# Side-chain preferences of a minibinder against a nucleotidyltransferase domain-containing protein

The target, a nucleotidyltransferase domain-containing protein from Actinomycetes (or possibly one domain of it), had the sequence: MTSRPMVGVGMPAALHLEAFGREIDAAFGHLPYLVGTAAVGKQWRDVDVRLILPDEEFDTLFPAVDPEQPDGRWGLLCAALSELARQRTGLPVDFQIQRMSVANDRYPGPRLALGIHDRNGQ

The starting design was a 91-residue minibinder: SIEEDKKEIEEYFEKIFEILQKEKKKYVEKKGIDSYAFLKKKKIEKILKKVGVKKGTKIYNRLYRLLRTFRGMLTKEEVLLQLEEFLEELQ

Backbone model:
Amino acid sequence: MTSRPMVGVGMPAALHLEAFGREIDAAFGHLPYLVGTAAVGKQWRDVDVRLILPDEEFDTLFPAVDPEQPDGRWGLLCAALSELARQRTGLPVDFQIQRMSVANDRYPGPRLALGIHDRNGQ
Amino acid sequence: SIEEDKKEIEEYFEKIFEILQKEKKKYVEKKGIDSYAFLKKKKIEKILKKVGVKKGTKIYNRLYRLLRTFRGMLTKEEVLLQLEEFLEELQ
Repeated sequence: MTSRPMVGVGMPAALHLEAFGREIDAAFGHLPYLVGTAAVGKQWRDVDVRLILPDEEFDTLFPAVDPEQPDGRWGLLCAALSELARQRTGLPVDFQIQRMSVANDRYPGPRLALGIHDRNGQ
Repeated sequence: SIEEDKKEIEEYFEKIFEILQKEKKKYVEKKGIDSYAFLKKKKIEKILKKVGVKKGTKIYNRLYRLLRTFRGMLTKEEVLLQLEEFLEELQ
């Protein structure tokens, strides 16, 4: 284990990313995860953040999508939350909500939760 | 001190980790899902009660927050990495 979590994300951006994670948790009931290159090192182009929901919860939010026609609300929400995260953090955040079975099958790499640290005054 | 807090977390976590692996195996057998998605609020509360962590304490709140992070994870290696990060950033 040669790299630390979020080692490629400096301060104060790291604090803002944690705060974004807590906002997502408050809204969806699950912490999002830092994944991809930023989760393991400093050589990254995007900061990949994923909200991974159990299949039934995902399907409740984004029901009955044709594989050829993804739910338009999904696409808009991901784009809007990516923009919010970019404004909050100053990082090139790529935020996506994912169905857990799909995430586990296609992207099994390390996941580091955002928003887990106890804040003073909480 | 922070170092005493980290040691306390590690000691409880050793017991918790054994429970997590057993529960994950049952979850795979029951649901066919090889992940920690079983870690909903009530399950976390039951685990913490089982290992003797008192609700309303600082240690309880810290362990609860840590366990919540595991719900979207697949492997014990991810869980252990998250523990390491949690301890490193503890204030």

The site consisted mostly of target loops, around Gly29 to Tyr33 and Pro110 to His117, with Asp25 and Asn104 contributed by helices. The binder met it with helix 3, helix 4 and the loop between them. Each variant was made from the best design so far, termed the template. All structures and effects on binding were computed, and are presumably sensible estimates rather than measurements.

## 1. Positions 65, 70 and 88

The first variant had isoleucine in place of Arg65 and leucine in place of Phe70 on helix 3, and asparagine in place of Glu88 on helix 4. The old residues had, respectively, hydrogen-bonded to the target's Ile116 backbone, grazed its Tyr33 and formed a salt bridge with its Arg4. The variant ranked worse. It could not be placed reliably on the target, so the loss of polar contacts was only a possible cause.

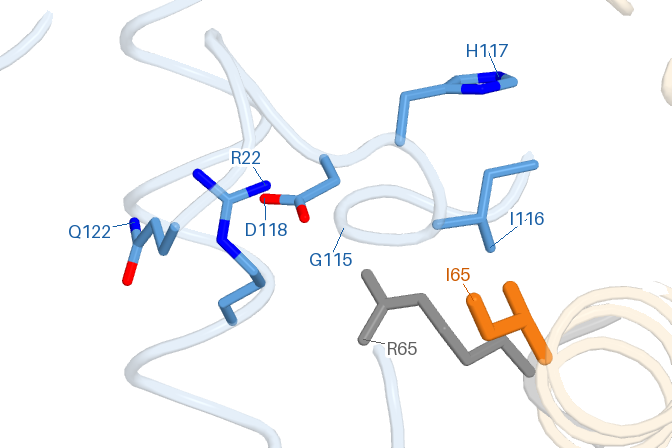
Isoleucine (orange) in place of Arg65 (gray), with target residues in blue, including Ile116, His117 and Asp118. Dashes in these pictures mark polar contacts in a single prediction; the description keeps to bonds found in a majority of the models.

## 2. Positions 72 and 82

Tyrosine was put in place of Gly72 in the connecting loop, and leucine in place of Gln82 on helix 4. The glycine backbone had hydrogen-bonded to target Tyr33 and Arg111, and the glutamine to the target's Ala113 backbone. Predicted binding was weaker, and no dependable binding mode emerged. Tyrosine may have crowded a close backbone approach, and leucine's side chain cannot hydrogen-bond, but neither edit was tested alone.

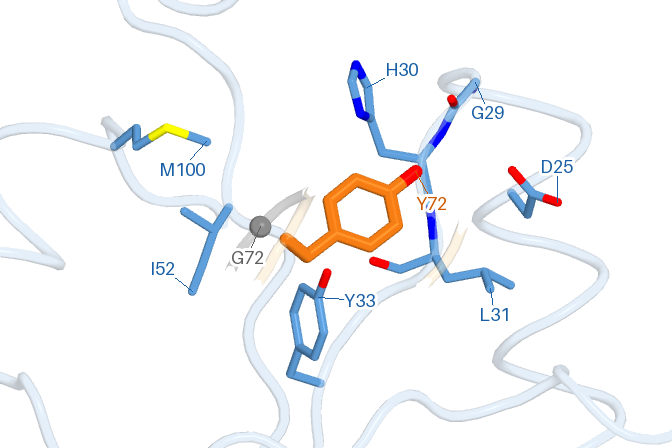
Tyrosine in place of Gly72, laid onto the template's pose near target His30, Leu31 and Tyr33.

## 3. Positions 85 and 89

Helix 4 received valine in place of Glu85 and asparagine in place of Glu89. Glu85 had hydrogen-bonded to target His117, and Glu89 had rested against it. This variant ranked far better and became the template. Val85 lay against target Leu112, while Asn89 kept the histidine contact. A compact nonpolar group beside leucine may have helped, as may the reduced negative charge, although the edits' contributions could not be separated.

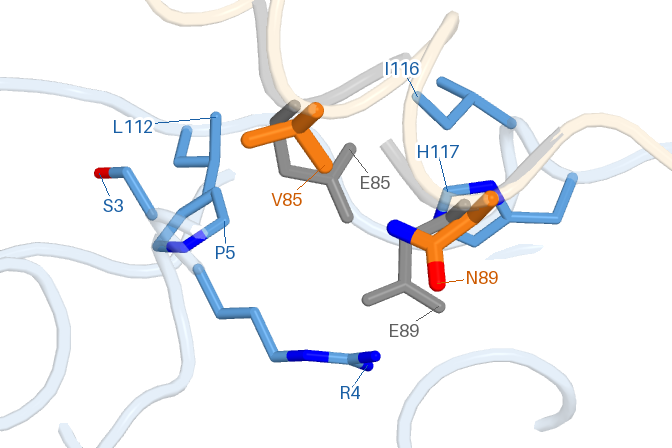
Valine in place of Glu85 and asparagine in place of Glu89, with target Leu112 and His117.

## 4. Positions 84 and 89

Aspartate was introduced in place of both Glu84, which had no lasting target contact, and Asn89, which lay against target His117. The result ranked worse than the template. Asp84 grazed target Arg4, and Asp89 added a hydrogen bond to the histidine, so the contacts did not explain the decline.

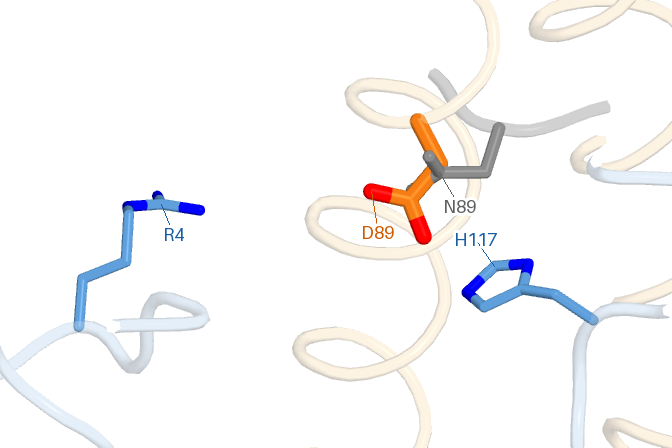
Aspartate in place of Asn89, with target Arg4 and His117.

## 5. Positions 82 and 89

This variant carried phenylalanine in place of Gln82, which had bonded to the target's Ala113 backbone, and tyrosine in place of Asn89, beside target His117. Predicted binding was far weaker, and the binder's placement was uncertain. The rings may have been too bulky, and phenylalanine could not have supplied glutamine's hydrogen bond.

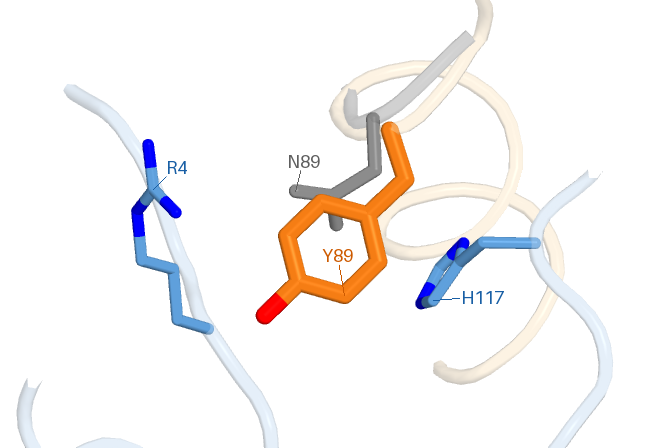
Tyrosine in place of Asn89, laid onto the template's pose near target Arg4 and His117.

## 6. Positions 82, 85 and 91

The edits were aspartate in place of Gln82, methionine in place of Val85 and glutamate in place of the terminal Gln91. Gln82 had bonded to target Ala113 and Val85 had touched target Leu112, whereas Gln91 lacked a regular partner. The variant ranked far worse. Asp82 scarcely reached Ala113, Met85 lay instead against target Arg4 and Pro5, and Glu91 skimmed the target's C-terminal residues. Aspartate was plausibly too short, and methionine too long, to preserve the earlier contacts.

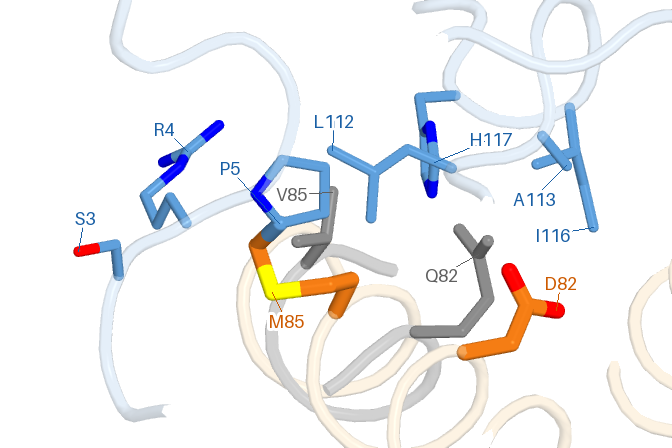
Methionine in place of Val85 and aspartate in place of Gln82, with target Arg4, Pro5, Leu112 and Ala113.

## 7. Position 78

Glutamine was tried in place of Glu78, a helix 4 residue that had touched target Pro110 and hydrogen-bonded to the target's Arg111 backbone. Predicted binding was stronger, and the edit was carried forward. Gln78 bonded to the backbone of target Pro108 and Gly109 and leaned on Arg111. The binder's Leu81 gained contact with Pro110, while its Leu74 left Pro108 and Arg111. Unlike a carboxylate, an amide can donate hydrogen bonds, which probably suited this loop's backbone carbonyls.

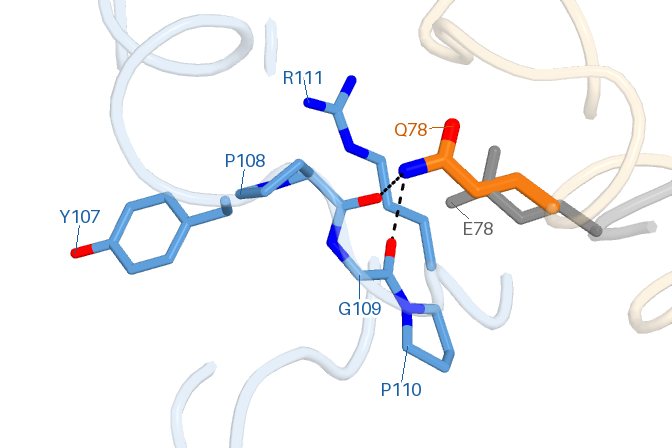
Glutamine in place of Glu78, with target Tyr107 to Arg111.

## 8. Position 78

Tyrosine in place of Gln78 changed the residue bonded to target Pro108 and Gly109. The variant ranked far worse. Tyr78 still bonded to Pro108 but merely rested on target Gly109 and Pro110. The binder's Leu81 lost Pro110, and its Arg71 lost a bond to target Gly29, suggesting that the ring disturbed the fit beyond its own position.

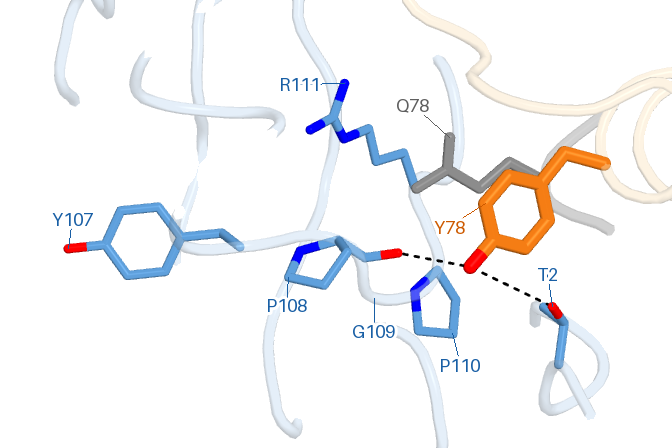
Tyrosine in place of Gln78, with target Pro108, Gly109 and Pro110.

## 9. Positions 69, 71 and 74

Helix 3 took glycine in place of Thr69 and lysine in place of Arg71, and the following loop took asparagine in place of Leu74. Thr69 had touched target Ala113 and Ile116 and bonded through its backbone to target Tyr33. Arg71 had bonded to the target's Gly29 backbone, and Leu74 had touched its Asn104. Predicted binding was far stronger, making this the new template.

Gly69 and Lys71 kept the existing bonds, Lys71 also touched target His30, and Asn74 hydrogen-bonded to target Asn104 and Arg111. The binder's Asp34, Ser35 and Gln82 gained contacts with target Asn104, Met100 and Ile116, respectively. Removing threonine's side chain may have allowed closer seating, while asparagine matched its polar neighbours, but no edit was isolated.

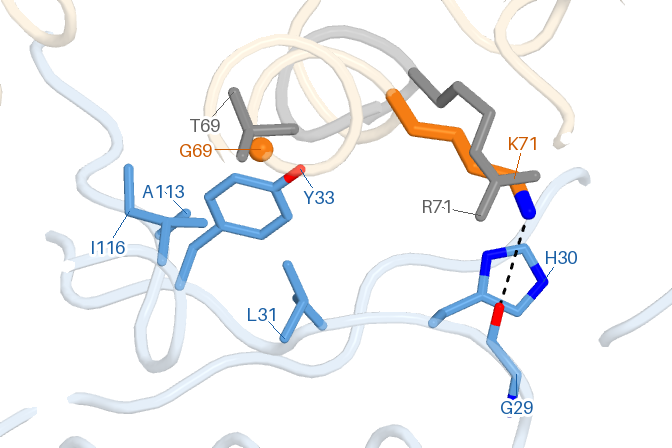
Glycine in place of Thr69 and lysine in place of Arg71, with target Gly29, His30, Tyr33 and Ile116.

## 10. Positions 71 and 81

Arginine returned in place of Lys71, which had contacted target Gly29 and His30, together with lysine in place of Leu81, which had touched target Pro110 and Leu112. The ranking was essentially unchanged, and the template was retained. Arg71 kept only the Gly29 bond and Lys81 only the Pro110 contact, while binder Gln78 gained a bond to the target's Tyr107 backbone. The lost contacts were apparently dispensable or compensated.

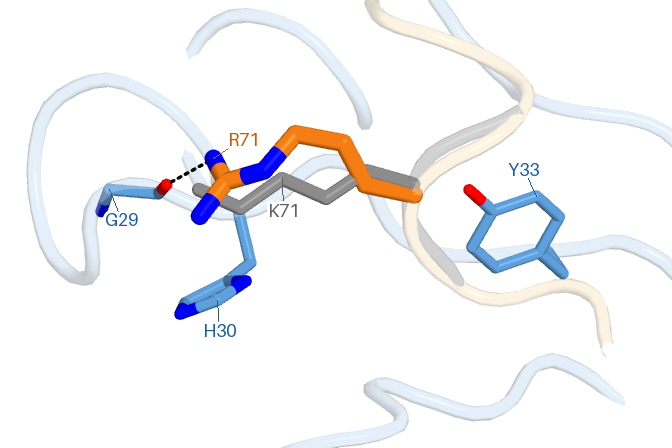
Arginine in place of Lys71, with target Gly29, His30 and Tyr33.

## 11. Position 37

Phenylalanine went in place of Ala37, a binder loop residue that had just brushed target Pro54. Predicted binding stayed about the same, and the edit was not kept. The ring lay against target His30, Ile52, Leu53, Pro54 and Met100, while binder Lys71 lost His30. The contacts did not explain why so much added packing brought no gain.

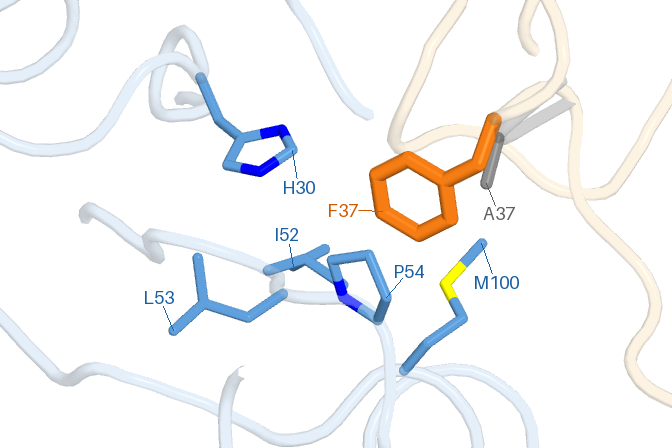
Phenylalanine in place of Ala37, with target His30, Ile52, Pro54 and Met100.

## 12. Positions 70 and 86

Serine in place of Phe70 was combined with tyrosine in place of Phe86 on helix 4. Phe70 had grazed target Tyr33, and Phe86 had rested on target Ile116 and His117. The variant ranked about level with the template, which remained. Ser70 stayed marginal, and Tyr86 kept the ring contacts and bonded to target Asp118. That gain may have been offset as binder Gln82 and Gln91 lost their bonds to target Ala113 and Asp118.

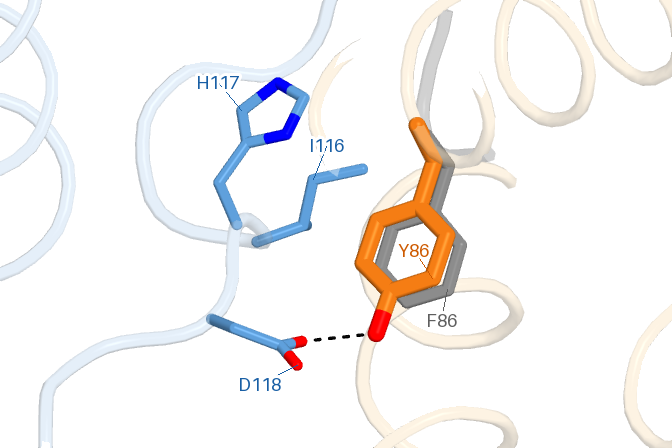
Tyrosine in place of Phe86, with target Ile116, His117 and Asp118.

## 13. Positions 71, 78 and 86

This variant had threonine in place of Lys71, phenylalanine in place of Gln78 and glutamine in place of Phe86. Their respective target partners had been Gly29 and His30, Gly109 and Arg111, and Ile116 and His117. It ranked far worse. The binder shifted, bringing Thr71 against target Ile116 and His117 and Phe78 against target Pro5 and Pro110, and leaving Gln86 without a stable partner. Binder Arg62 and Arg65 lost their salt bridges to target Asp118. Removing several anchors together probably unseated the interface.

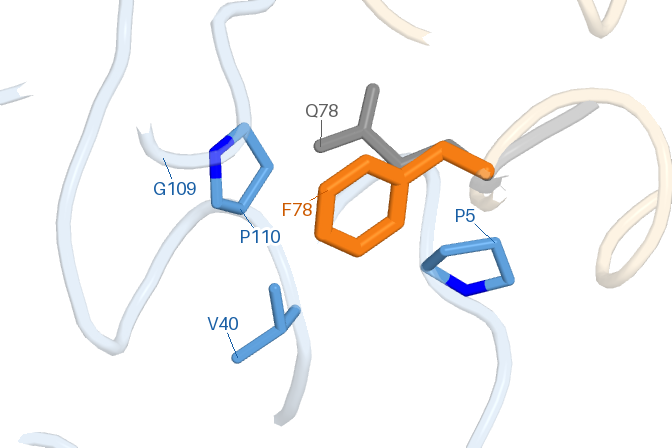
Phenylalanine in place of Gln78, with the old binder laid onto the new pose near target Pro5, Gly109 and Pro110.

## 14. Positions 62 and 78

Glutamate in place of Arg62, on helix 3, accompanied tyrosine in place of Gln78. Arg62 had formed a salt bridge with target Asp118, and Gln78 had engaged target Gly109 and Arg111. Weaker binding was predicted. Glu62 set a negative charge beside Asp118, and Tyr78 lay on target Gly109 and Pro110 without hydrogen bonding. Binder Arg65 also lost its bridge to Asp118, and binder Met73 and Asn74 lost Arg111. Both repulsion and the missing amide were plausible causes.

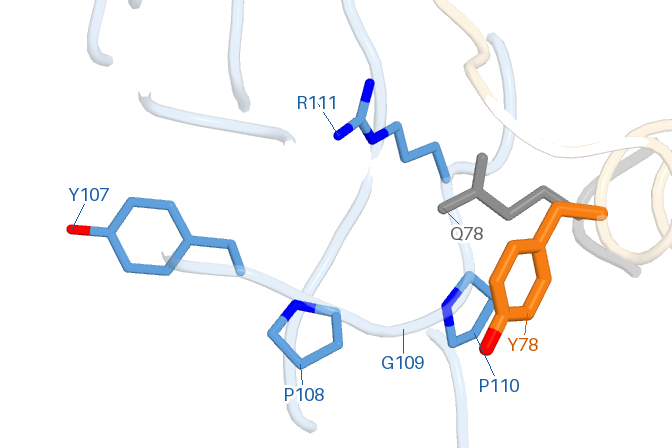
Tyrosine in place of Gln78, with target Gly109, Pro110 and Arg111.

## 15. Position 74

Tyrosine was tested in place of Asn74, which had hydrogen-bonded to target Asn104 and Arg111. The ranking hardly moved, and asparagine was retained. Tyr74 bonded to the Asn104 backbone and lay against that residue and target Pro108 and Arg111, so broader packing may have made up for the lost bond to arginine.

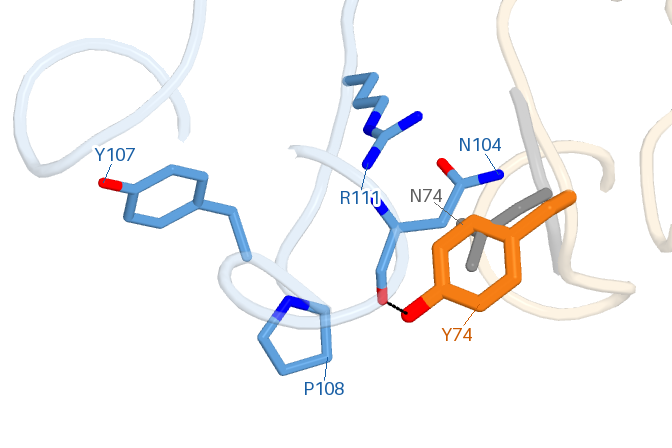
Tyrosine in place of Asn74, with target Asn104, Pro108 and Arg111.

## 16. Position 81

The single edit was arginine in place of Leu81, which had touched target Pro110 and Leu112. Predicted binding was comparable, leaving the template unchanged. As with lysine, only the Pro110 contact survived, and binder Gln78 bonded to the target's Tyr107 backbone. The aliphatic stem of a long basic residue could apparently stand in for leucine.

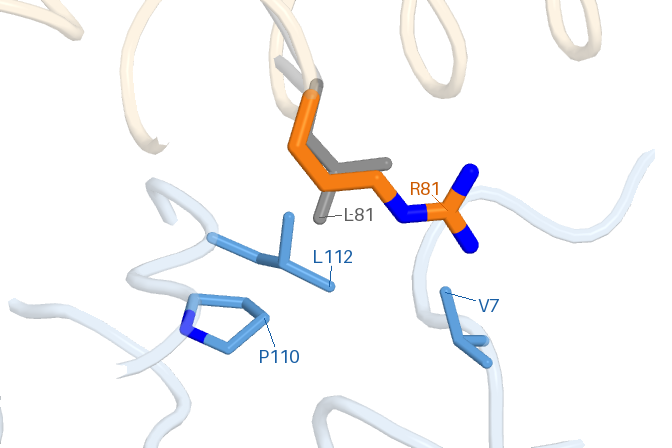
Arginine in place of Leu81, with target Val7, Pro110 and Leu112.

## 17. Position 83

Helix 4 received phenylalanine in place of Leu83, which had made no persistent target contact. The variant ranked about the same and was not adopted. Phe83 also stayed clear of the target, which probably accounted for the result.

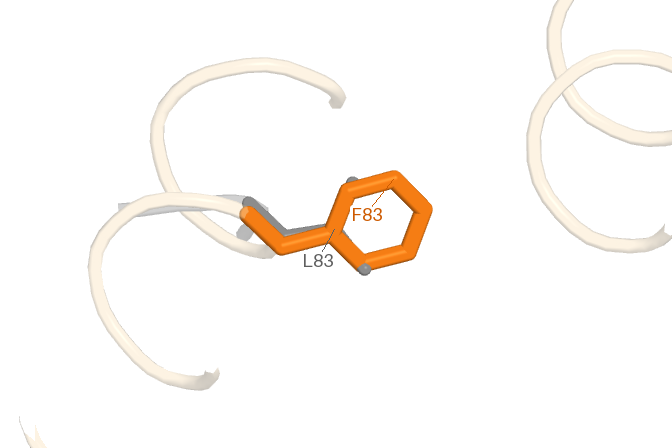
Phenylalanine in place of Leu83, with no target residue near enough to be drawn.

## 18. Positions 71, 88 and 91

Leucine went in place of both Lys71 and Gln91, and valine in place of Glu88. Lys71 had contacted target Gly29 and His30, Gln91 had contacted target Asp118 and Arg119, and Glu88 no longer had a regular partner. Predicted binding was little changed, and the template stood. Leu71 kept only His30, Val88 remained free, and Leu91 preserved a backbone hydrogen bond to Asp118 while reaching target Asn120. Binder Lys40 gained a salt bridge with target Glu57. These positions seemed tolerant, although opposing effects may have cancelled.

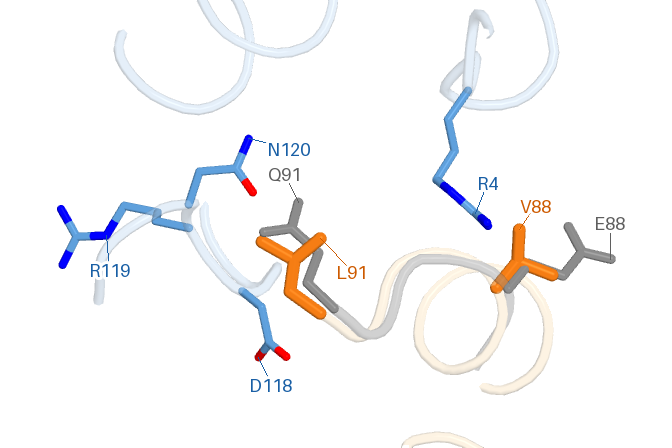
Leucine in place of Gln91 and valine in place of Glu88, with target Arg4, Asp118, Arg119 and Asn120.

## 19. Position 89

Isoleucine was put in place of Asn89, the neighbour of target His117. The variant ranked roughly alongside the template and did not replace it. Ile89 kept the histidine contact, although binder Gln91 lost its hold on target Asp118. An amide therefore appeared unnecessary at position 89.

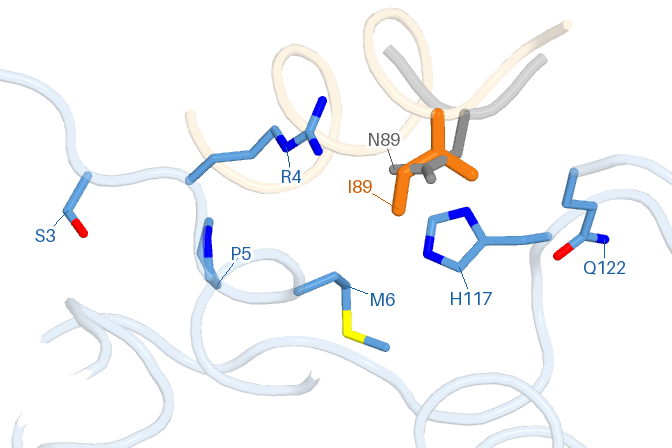
Isoleucine in place of Asn89, with target Arg4, Pro5 and His117.

## The best design and what the target favored

The best design was variant 9, with the sequence: SIEEDKKEIEEYFEKIFEILQKEKKKYVEKKGIDSYAFLKKKKIEKILKKVGVKKGTKIYNRLYRLLRGFKGMNTKEQVLLQLEVFLENLQ

It differed from the start by Gly69, Lys71, Asn74, Gln78, Val85 and Asn89, ranked far better, and had a confidently predicted interface.

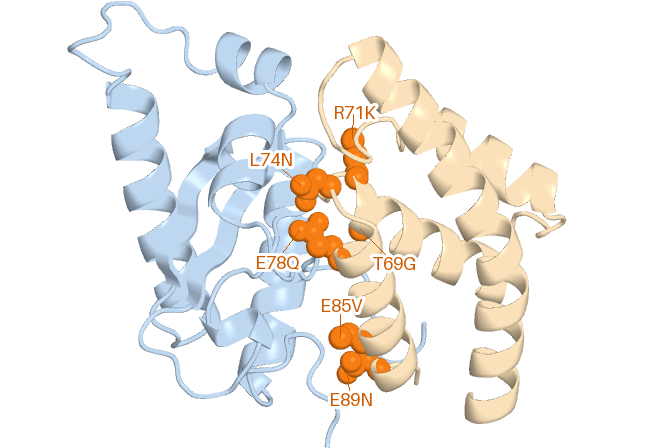
The final complex, with the target pale blue, the binder pale orange and the side chains that differ from the start as orange spheres.

The predictions favored a binder that hydrogen-bonded to the backbone of the target's loops. The clearest case was glutamine at binder position 78, facing target Gly109, which outranked both glutamate and tyrosine in single edits. Combined edits supported, less directly, Gln82 against target Ala113, glycine at positions 69 and 72 beside target Tyr33, and Arg62 and Arg65 opposite target Asp118. They also favored compact valine at position 85 and an aromatic ring at 86, over target Ile116 and His117.

Binder position 74 accepted asparagine or tyrosine, both able to bond to target Asn104. Position 81 accepted leucine or a long basic residue, and position 89 neutral asparagine or isoleucine. Added bulk at 37 or 83 brought no predicted benefit. The predictions argued against aromatic residues at 78 and, with the caution due to combined edits, against a bulky residue at 72, any tested replacement of Gln82, and acidic residues at 62 or 89.